Designing a nanobody against the protease Prp

The most distinctive residue at this site is the methionine that begins the target's chain, sitting in a loop beside a patch of strands and helices. The target is Prp, a ribosomal processing cysteine protease from Bacillales, and the binder is a nanobody. The binding effects described here are plausible, but they and the structures are computed predictions, not measurements.

Target sequence, possibly a single domain: MIKVIINRANDDGVVSFKVTGHANFADHGKDIVCSAVTAVTVGTVNAIDQLCKISAHKHCEAKSGYLFYSLPADVDEETKKKAQLLIEGMIVSLRSIELSYGKFITITEKNQEV

Starting nanobody: EVQLVESGGGLVQAGGSLRLSCAASGFTFSIIFMTWYRQAPGKEREWVAAINDGGGTDYADSVKGRFTISRDNSKNTVYLQMNSLKPEDTAVYYCNVDVRRSRRNNDEYWGQGTQVTVSS

Co-folded model of the target and the binder:
């Protein structure tokens, strides 16, 4: 089962996201879910690297069953808007996967509070 | 206010069984994700099992086939059935829940833990 944690700032902007867990592919549909989540999450990190010039290597930690991405605070506002749009697109895609495959994925969102 | 109370721990012989309960109270929001963790003395806390609101379950490799997680939504209670217990299962077991207050605001709560001791 895959867990996605979205951390947002007080202005609802995404600060970081984490993806954990293994999709055990013994069941029908589990292989599809893992591949879809990997393509969407890793693909978004790569898109931010290539399109926003925010290095994936510096801001992403990845290993088996674990992905963490943290958006750097010191980017200009135009770059931040582009990265936020890519991450929001990722979340929309993950929610579509969750709708169809809710046994295999759970998405939680947290706001930072003062 | 939200309270989580674990129960069902105790002393048991190796090969025995225990059923842990995590009862949640003090809220009207749905529990979307429940997790059992355990921590042995001198070790880091480790993940054991999880259940989500879609009916999915998952287990650590060390407990697969021996432990079963389940939930009773009418009682806001999550269970961990532990069979074929081994001395290495000795730990404090903690319940963790994620509760959806709104689409973009989910809260996390921890129980205080219940001791499980498996003697050889």
């Amino acid at each position: 089962m895959i867990k996605v944690i979205i951390n947002r700032a007080n202005d609802d902007g995404v600060v970081s996201f984490k993806v954990t867990g293994h999709a055990n592919f013994a069941d029908h549909g589990k292989d599809i879910v893992c591949s879809a989540v990997t393509a969407v999450t890793v693909g978004t990190v790569n898109a931010i690297d290539q399109l926003c010039k925010i290095s994936a290597h510096k801001h992403c930690e990845a290993k088996s069953g674990y992905l963490f991405y943290s958006l750097p605070a010191d980017v200009d506002e135009e770059t931040k808007k582009k990265a936020q749009l890519l991450i929001e697109g990722m979340i929309v895609s993950l929610r579509s996967i969750e709708l169809s495959y809710g046994k295999f994925i759970t998405i939680t969102e947290k706001n930072q509070e003062v | 206010e939200v309270q989580l109370v674990e129960s069902g721990g105790g002393l048991v012989q190796a090969g025995g069984s225990l059923r842990l309960s995590c009862a949640a109270s003090g809220f009207t929001f749905s529990i979307i994700f429940m997790t059992w963790y355990r921590q042995a003395p001198g070790k880091e806390r480790e993940w054991v099992a999880a259940i989500n609101d879609g009916g999915g379950t998952d287990y650590a490799d060390s407990v697969k086939g021996r432990f079963t997680i389940s939930r009773d939504n009418s009682k806001n209670t999550v269970y961990l059935q532990m069979n074929s217990l081994k001395p290495e299962d000795t730990a404090v077991y903690y319940c963790n829940v994620d509760v959806r207050r709104s689409r973009r605001n989910n809260d996390e709560y921890w129980g205080q833990g219940t001791q499980v001791t498996v003697s050889s």

Residues are numbered sequentially along each chain, without an antibody numbering scheme. At the start, the binder's CDR1 loop rests against the target's Met1, Lys3, Thr106 and Thr108. CDR2 hydrogen-bonds to Met1, Gly102 and Thr106, while the arginine-rich CDR3 meets Glu109 and a mixture of other charged residues. Each variant is compared with the baseline, the best design up to that point.

1. Relative to the baseline, G54Y with N105L is predicted to bind better. The binder's Gly54 in CDR2 only grazes the target's helical Gly102 and Lys103, whereas tyrosine rests against both and reaches Glu98. In CDR3, Asn105 skims target Glu109, while leucine lies against Glu109 and Lys110. Binder Arg101 also gains a hydrogen bond to target Asn111. Both mutations plausibly bury more surface, though this variant cannot divide the credit. Both are carried forward.

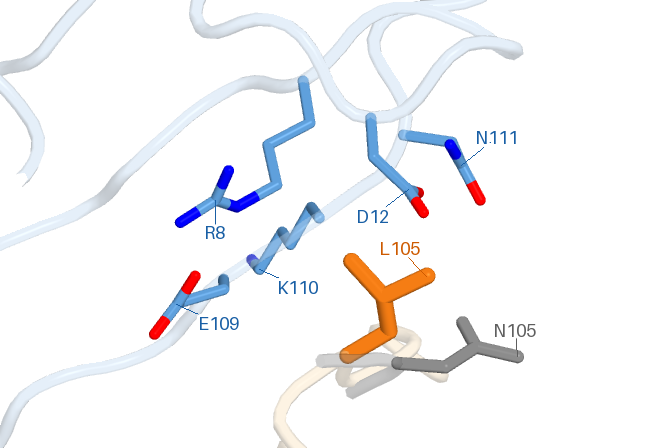
N105L, with the old side chain in gray, the new one in orange, and target residues including Glu109, Lys110 and Asn111 in blue. Each close-up shows one of several predicted models, with close polar atoms joined by dashes; some don't hold up in repeat predictions, and the text doesn't count them.

2. The predicted outcome of Y54H for engagement of the target is essentially no change. Histidine keeps the CDR2 contacts with target Gly102 and Lys103 but no longer reaches Glu98. A smaller ring apparently covers this helical patch well enough, suggesting that the Glu98 contact is dispensable. The baseline keeps Tyr54.

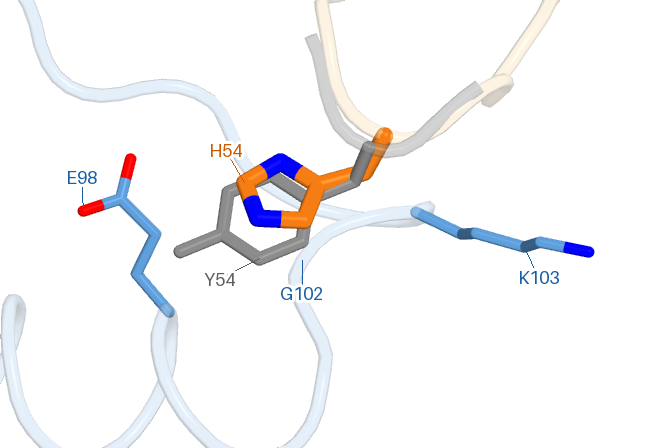
Y54H beside target Glu98, Gly102 and Lys103.

3. In the model, the F33L variant looks like a better binder than the baseline. Phe33 in CDR1 touches target Met1, Lys3 and Thr106; leucine keeps only Lys3 and Thr106. Elsewhere, binder Arg104 comes to rest against target Arg8. A compact, branched hydrophobic group may fit these strand residues more comfortably than a rigid ring, even though it touches less. Leu33 joins the baseline.

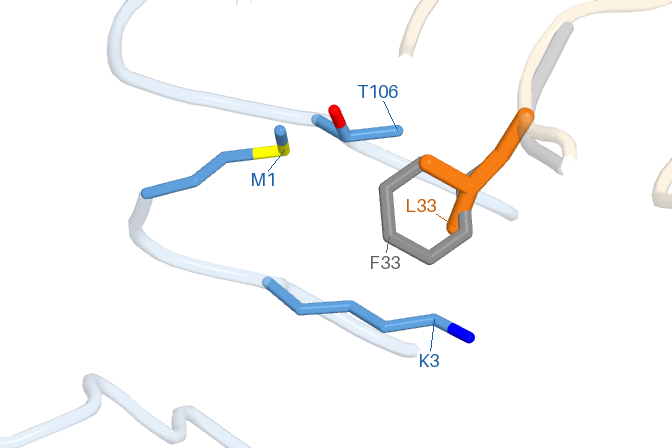
F33L with target Met1, Lys3 and Thr106.

4. With N106I, predicted binding goes down. The binder's Asn106 in CDR3 lies against target Thr108 and hydrogen-bonds to the backbone of Glu109 through both its main chain and its side chain. Isoleucine keeps the main-chain bond and adds contact with Lys110, but its side chain cannot hydrogen-bond. Salt bridges from binder Asp98 to target Lys110 and from binder Arg104 to target Glu88 also disappear. The added hydrophobic contact seems a poor trade, and Asn106 stays.

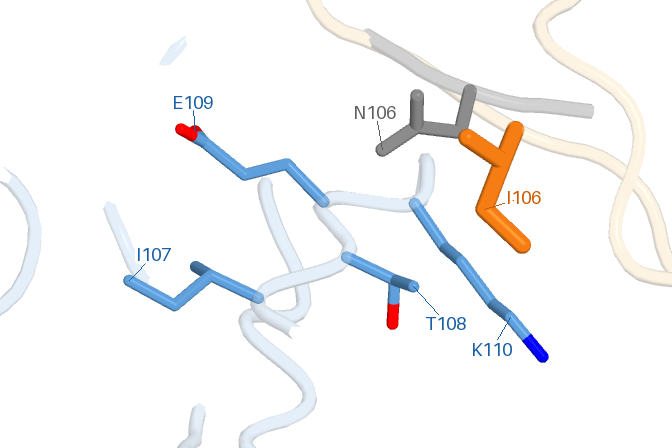
N106I near target Thr108, Glu109 and Lys110.

5. D58L in the binder, compared with the baseline, is predicted to produce far looser binding. Asp58 in CDR2 sits against target Met1 and hydrogen-bonds to its backbone. The leucine variant has no reliable pose, so its contacts cannot be read. Leucine is similar in size but cannot accept a hydrogen bond, which suggests that this spot needs a polar partner. Asp58 is retained.

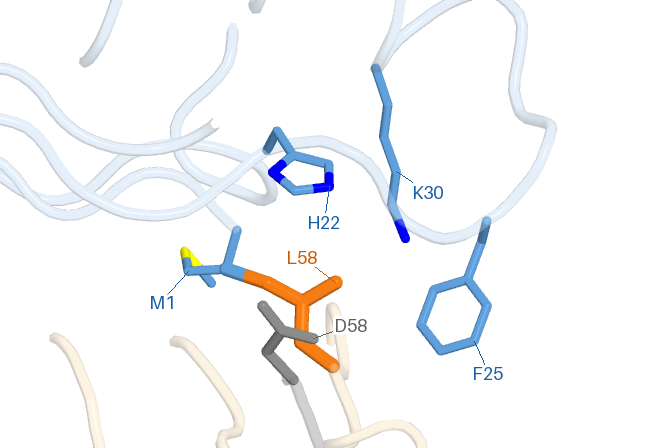
D58L with target Met1, His22, Phe25 and Lys30.

6. N52F is expected to weaken binding severely. The binder's Asn52 in CDR2 touches target Met1 and hydrogen-bonds to Thr106 and to the backbones of Gly102 and Ile105. With phenylalanine, no convincing complex emerges. An amide can both donate and accept hydrogen bonds, while a phenyl ring offers no substitute and may be too bulky for the space. Asn52 remains.

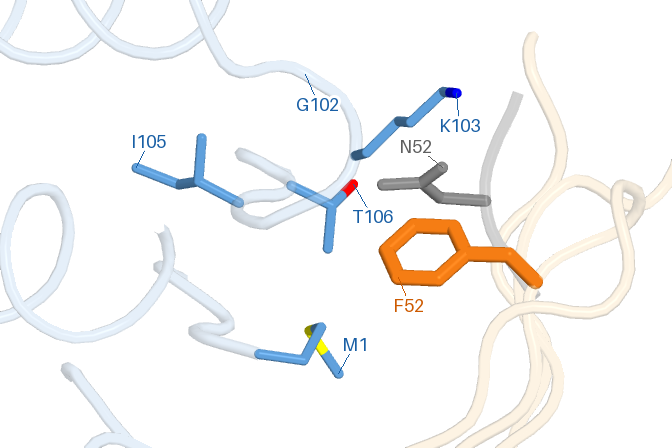
N52F among target Met1, Gly102, Ile105 and Thr106.

7. Relative to the baseline, D58G is predicted to bind worse. Glycine gives up the aspartate's hydrogen bond and only brushes target Met1 and Asn24. In CDR3, binder Arg101 loses its bond to target Asn111, and binder Arg104 loses its salt bridges to target Glu88 and Glu109. Since both leucine and glycine fall short, the bond to the Met1 backbone is the likely common factor. The baseline keeps Asp58.

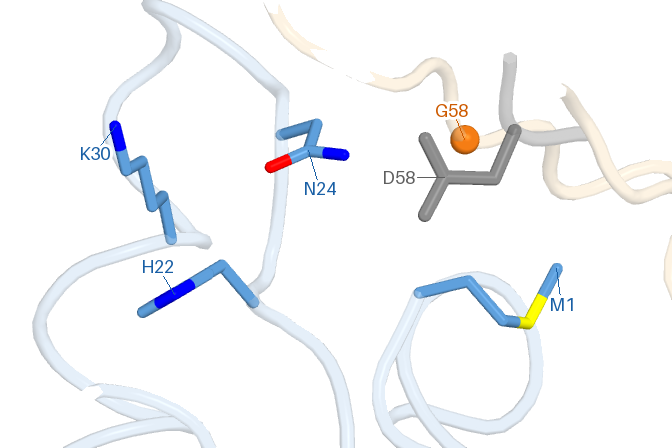
D58G with target Met1, His22, Asn24 and Lys30.

8. The computed outcome of R104S for engagement of the target is a loss. In this baseline, Arg104 in CDR3 forms salt bridges with target Glu88 and Glu109, although it also presses against the like-charged Arg8. Serine keeps only a contact with Glu109. Relief from repulsion apparently fails to repay the lost reach and charge pairing, so Arg104 stays.

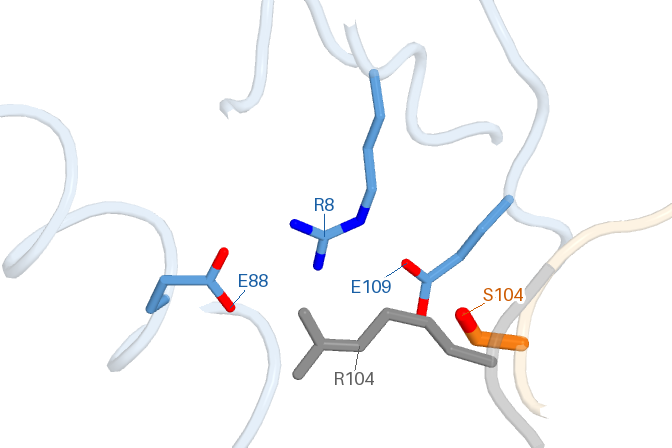
R104S near target Arg8, Glu88 and Glu109.

9. The G56W variant looks, by prediction, like a much worse binder than the baseline. Gly56 in CDR2 makes only glancing contact with target Met1 and Lys103, and the tryptophan variant finds no dependable pose. Light contact need not mean spare room: the large ring may crowd the target, or the loop may need a backbone shape that glycine adopts most easily. Gly56 is kept.

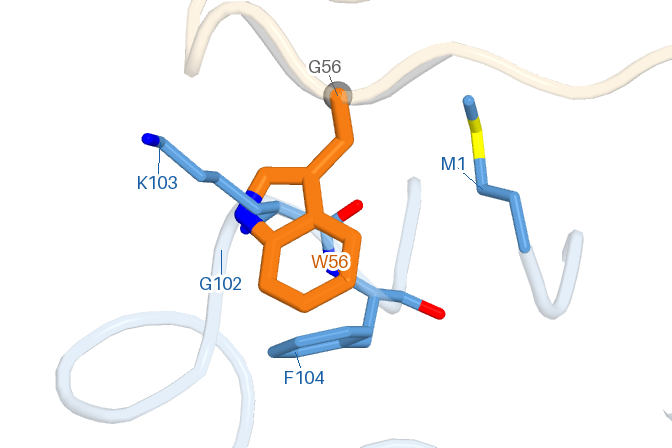
G56W laid onto the earlier design's pose, with target Met1, Gly102, Lys103 and Phe104.

10. With L33G, modelled binding falls sharply. Glycine removes the CDR1 side chain that covers target Lys3 and Thr106, and the binder no longer has a credible placement. Read alongside F33L, this suggests that the position needs hydrophobic bulk, with leucine the best fit of those tried. Leu33 stays.

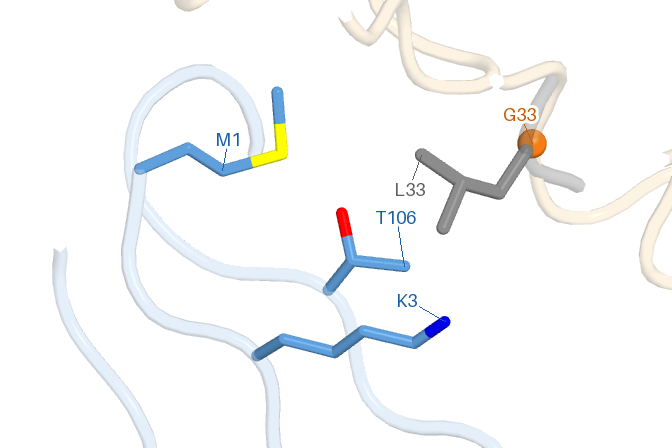
L33G laid onto the earlier design's pose, with target Met1, Lys3 and Thr106.

11. Y59W in the binder, compared with the baseline, produces roughly equivalent predicted binding. Tyr59 in CDR2 just grazes target Phe25, and tryptophan makes no lasting contact with the target. The position seems peripheral, so exchanging aromatic rings matters little. Tyr59 remains.

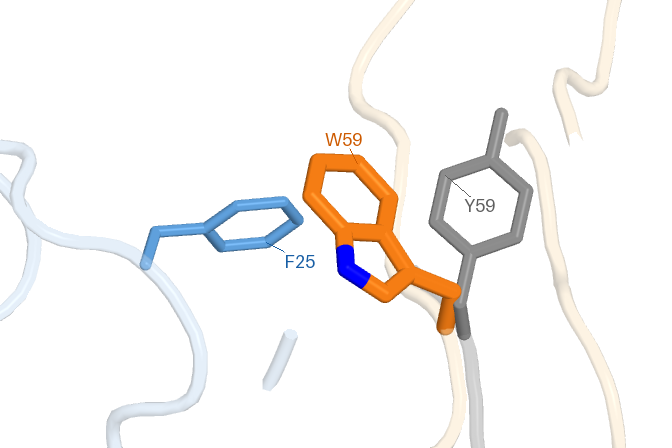
Y59W and target Phe25.

12. F29S is expected to strengthen binding. Neither phenylalanine nor serine at this CDR1 position touches the target consistently, but the pose shifts. Binder Ile32 now lies against target Thr106 and Thr108, and the backbone of binder Val99 hydrogen-bonds to Thr108. In exchange, binder Asp98 loses target Thr108 and Lys110, and binder Arg101 loses target Asn111. The effect is presumably indirect, perhaps through a change in the shape of CDR1. Ser29 and the new pose are carried forward.

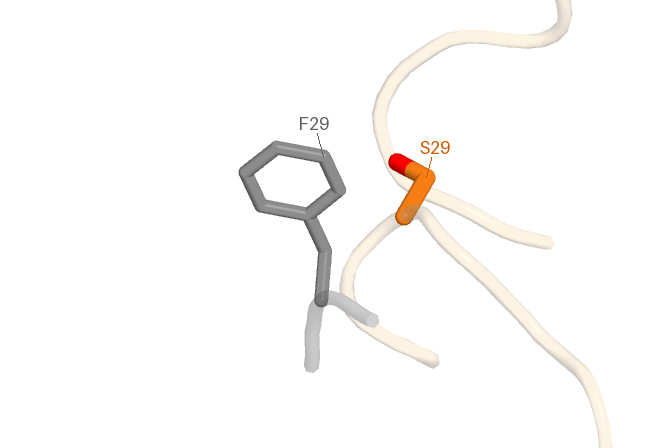
F29S, with no target residue close enough to be drawn.

13. Relative to the baseline, G56N with L105R is predicted to bind far worse. Asn56 settles against target Lys103, which glycine only skimmed. Arg105 trades leucine's contact, now with target Gln112, for contact with Glu109 and a hydrogen bond to Asn111. The pose shifts, and despite new polar contacts elsewhere, binder Asn52 loses its bonds to the target's Gly102 and Ile105 backbones, and binder Ile32 leaves target Thr108. Those losses may outweigh the gains, but neither mutation can be blamed alone. Neither is kept.

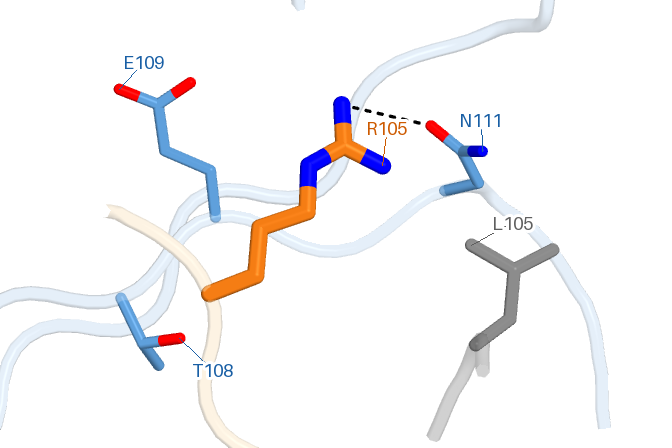
L105R, with the old binder laid onto the new pose, near target Thr108, Glu109 and Asn111.

14. The predicted outcome of G56P for engagement of the target is a large loss. Glycine's faint contacts with target Met1 and Lys103 give way to a complex with no trustworthy pose. Proline restricts the backbone and tryptophan adds bulk, yet both fare badly, consistent with CDR2 needing glycine's small size or conformational freedom here. Gly56 stays.

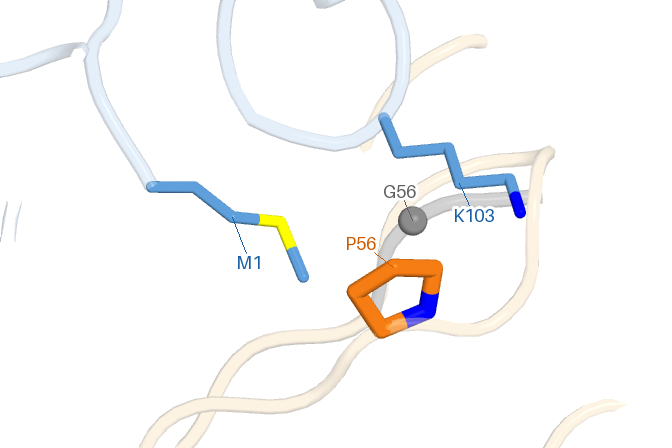
G56P near target Met1 and Lys103.

15. In the model, the Y54E variant looks like a worse binder than the baseline. Glutamate still touches target Gly102 and Lys103 but loses Glu98, and binder Asn52 loses its bond to the backbone of target Ile105. Histidine gave up Glu98 without penalty, so the likelier causes are the missing ring or a negative charge brought near that acidic residue. Tyr54 is retained.

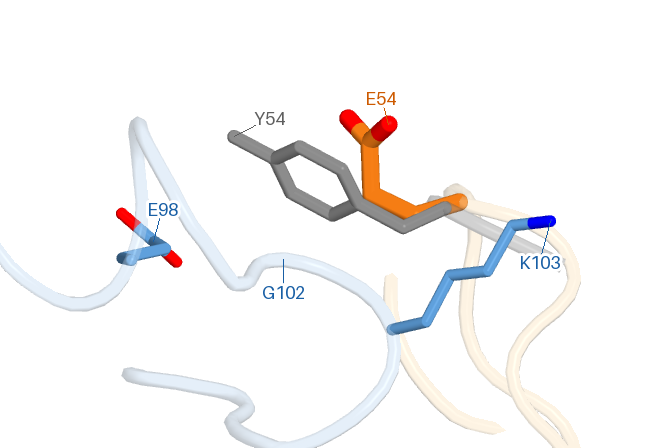
Y54E beside target Glu98, Gly102 and Lys103.

16. With R104L, predicted binding drops steeply. In the current pose, binder Arg104 only brushes target Asn111, and leucine makes similarly faint contact with Glu109. The binder shifts, however: Asp98 regains target Thr108 and Lys110, while Ile32 and Val99 lose the threonine contacts that arrived with F29S. The sparse contacts at position 104 do not explain so large an effect. Arg104 stays.

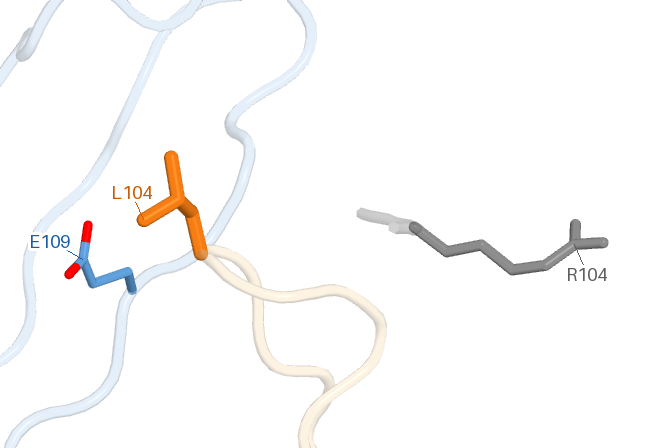
R104L, with the old binder laid onto the new pose, near target Glu109.

17. R104Y in the binder, compared with the baseline, produces far looser predicted binding. Tyrosine exchanges arginine's slight contact with target Asn111 for a slight one with Glu109. Again the pose shifts, restoring the salt bridge from binder Asp98 to target Lys110 but pulling binder Ile32 and Val99 off the target's threonines. Serine, leucine and tyrosine all lack arginine's charge and reach, which may help position CDR3 even without a steady salt bridge. Arg104 is kept.

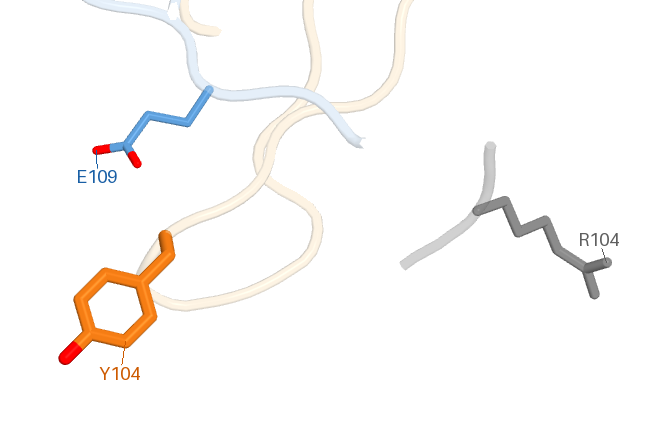
R104Y, with the old binder laid onto the new pose, near target Glu109.

The best design overall is variant 12, which carries F29S, F33L, G54Y and N105L. It is predicted to bind far better than the starting nanobody, with moderate confidence in the modelled interface.

Final nanobody: EVQLVESGGGLVQAGGSLRLSCAASGFTSSIILMTWYRQAPGKEREWVAAINDYGGTDYADSVKGRFTISRDNSKNTVYLQMNSLKPEDTAVYYCNVDVRRSRRLNDEYWGQGTQVTVSS

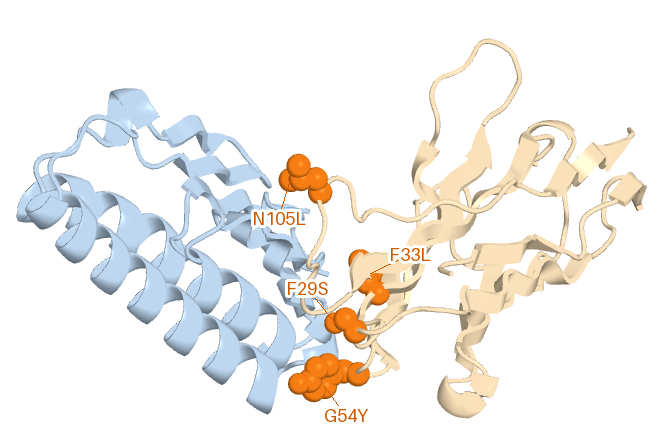
The whole final complex, with the target in pale blue, the binder in pale orange, and side chains that differ from the start as orange spheres.

The predictions favor a binder that anchors the target's first residue and nearby backbone with short polar side chains: Asp58 for Met1, and Asn52 for Gly102, Ile105 and Thr106. Around these anchors they favor medium-sized hydrophobic groups, Leu33 and Ile32, over the target's Lys3, Thr106 and Thr108, and a tyrosine or histidine ring at binder position 54 against the target helix. Serine is preferred to phenylalanine at binder position 29, apparently for its effect on the pose.

In CDR3 of the final model, binder residues Val99, Arg100 and Ser102 use their backbones to hydrogen-bond along the target strand from Thr108 to Asn111. Binder Asp98 and Arg101 pair with target Lys3 and Glu109, respectively, and binder Leu105 rests on target Gln112, though none of these contacts is tested alone. The predictions argue against hydrophobic replacements at binder positions 52, 58 and 106, removing the side chain at 33 or 58, and an acid at 54. They also favor leaving the binder's Gly56 and Arg104 in place, however little those residues appear to touch.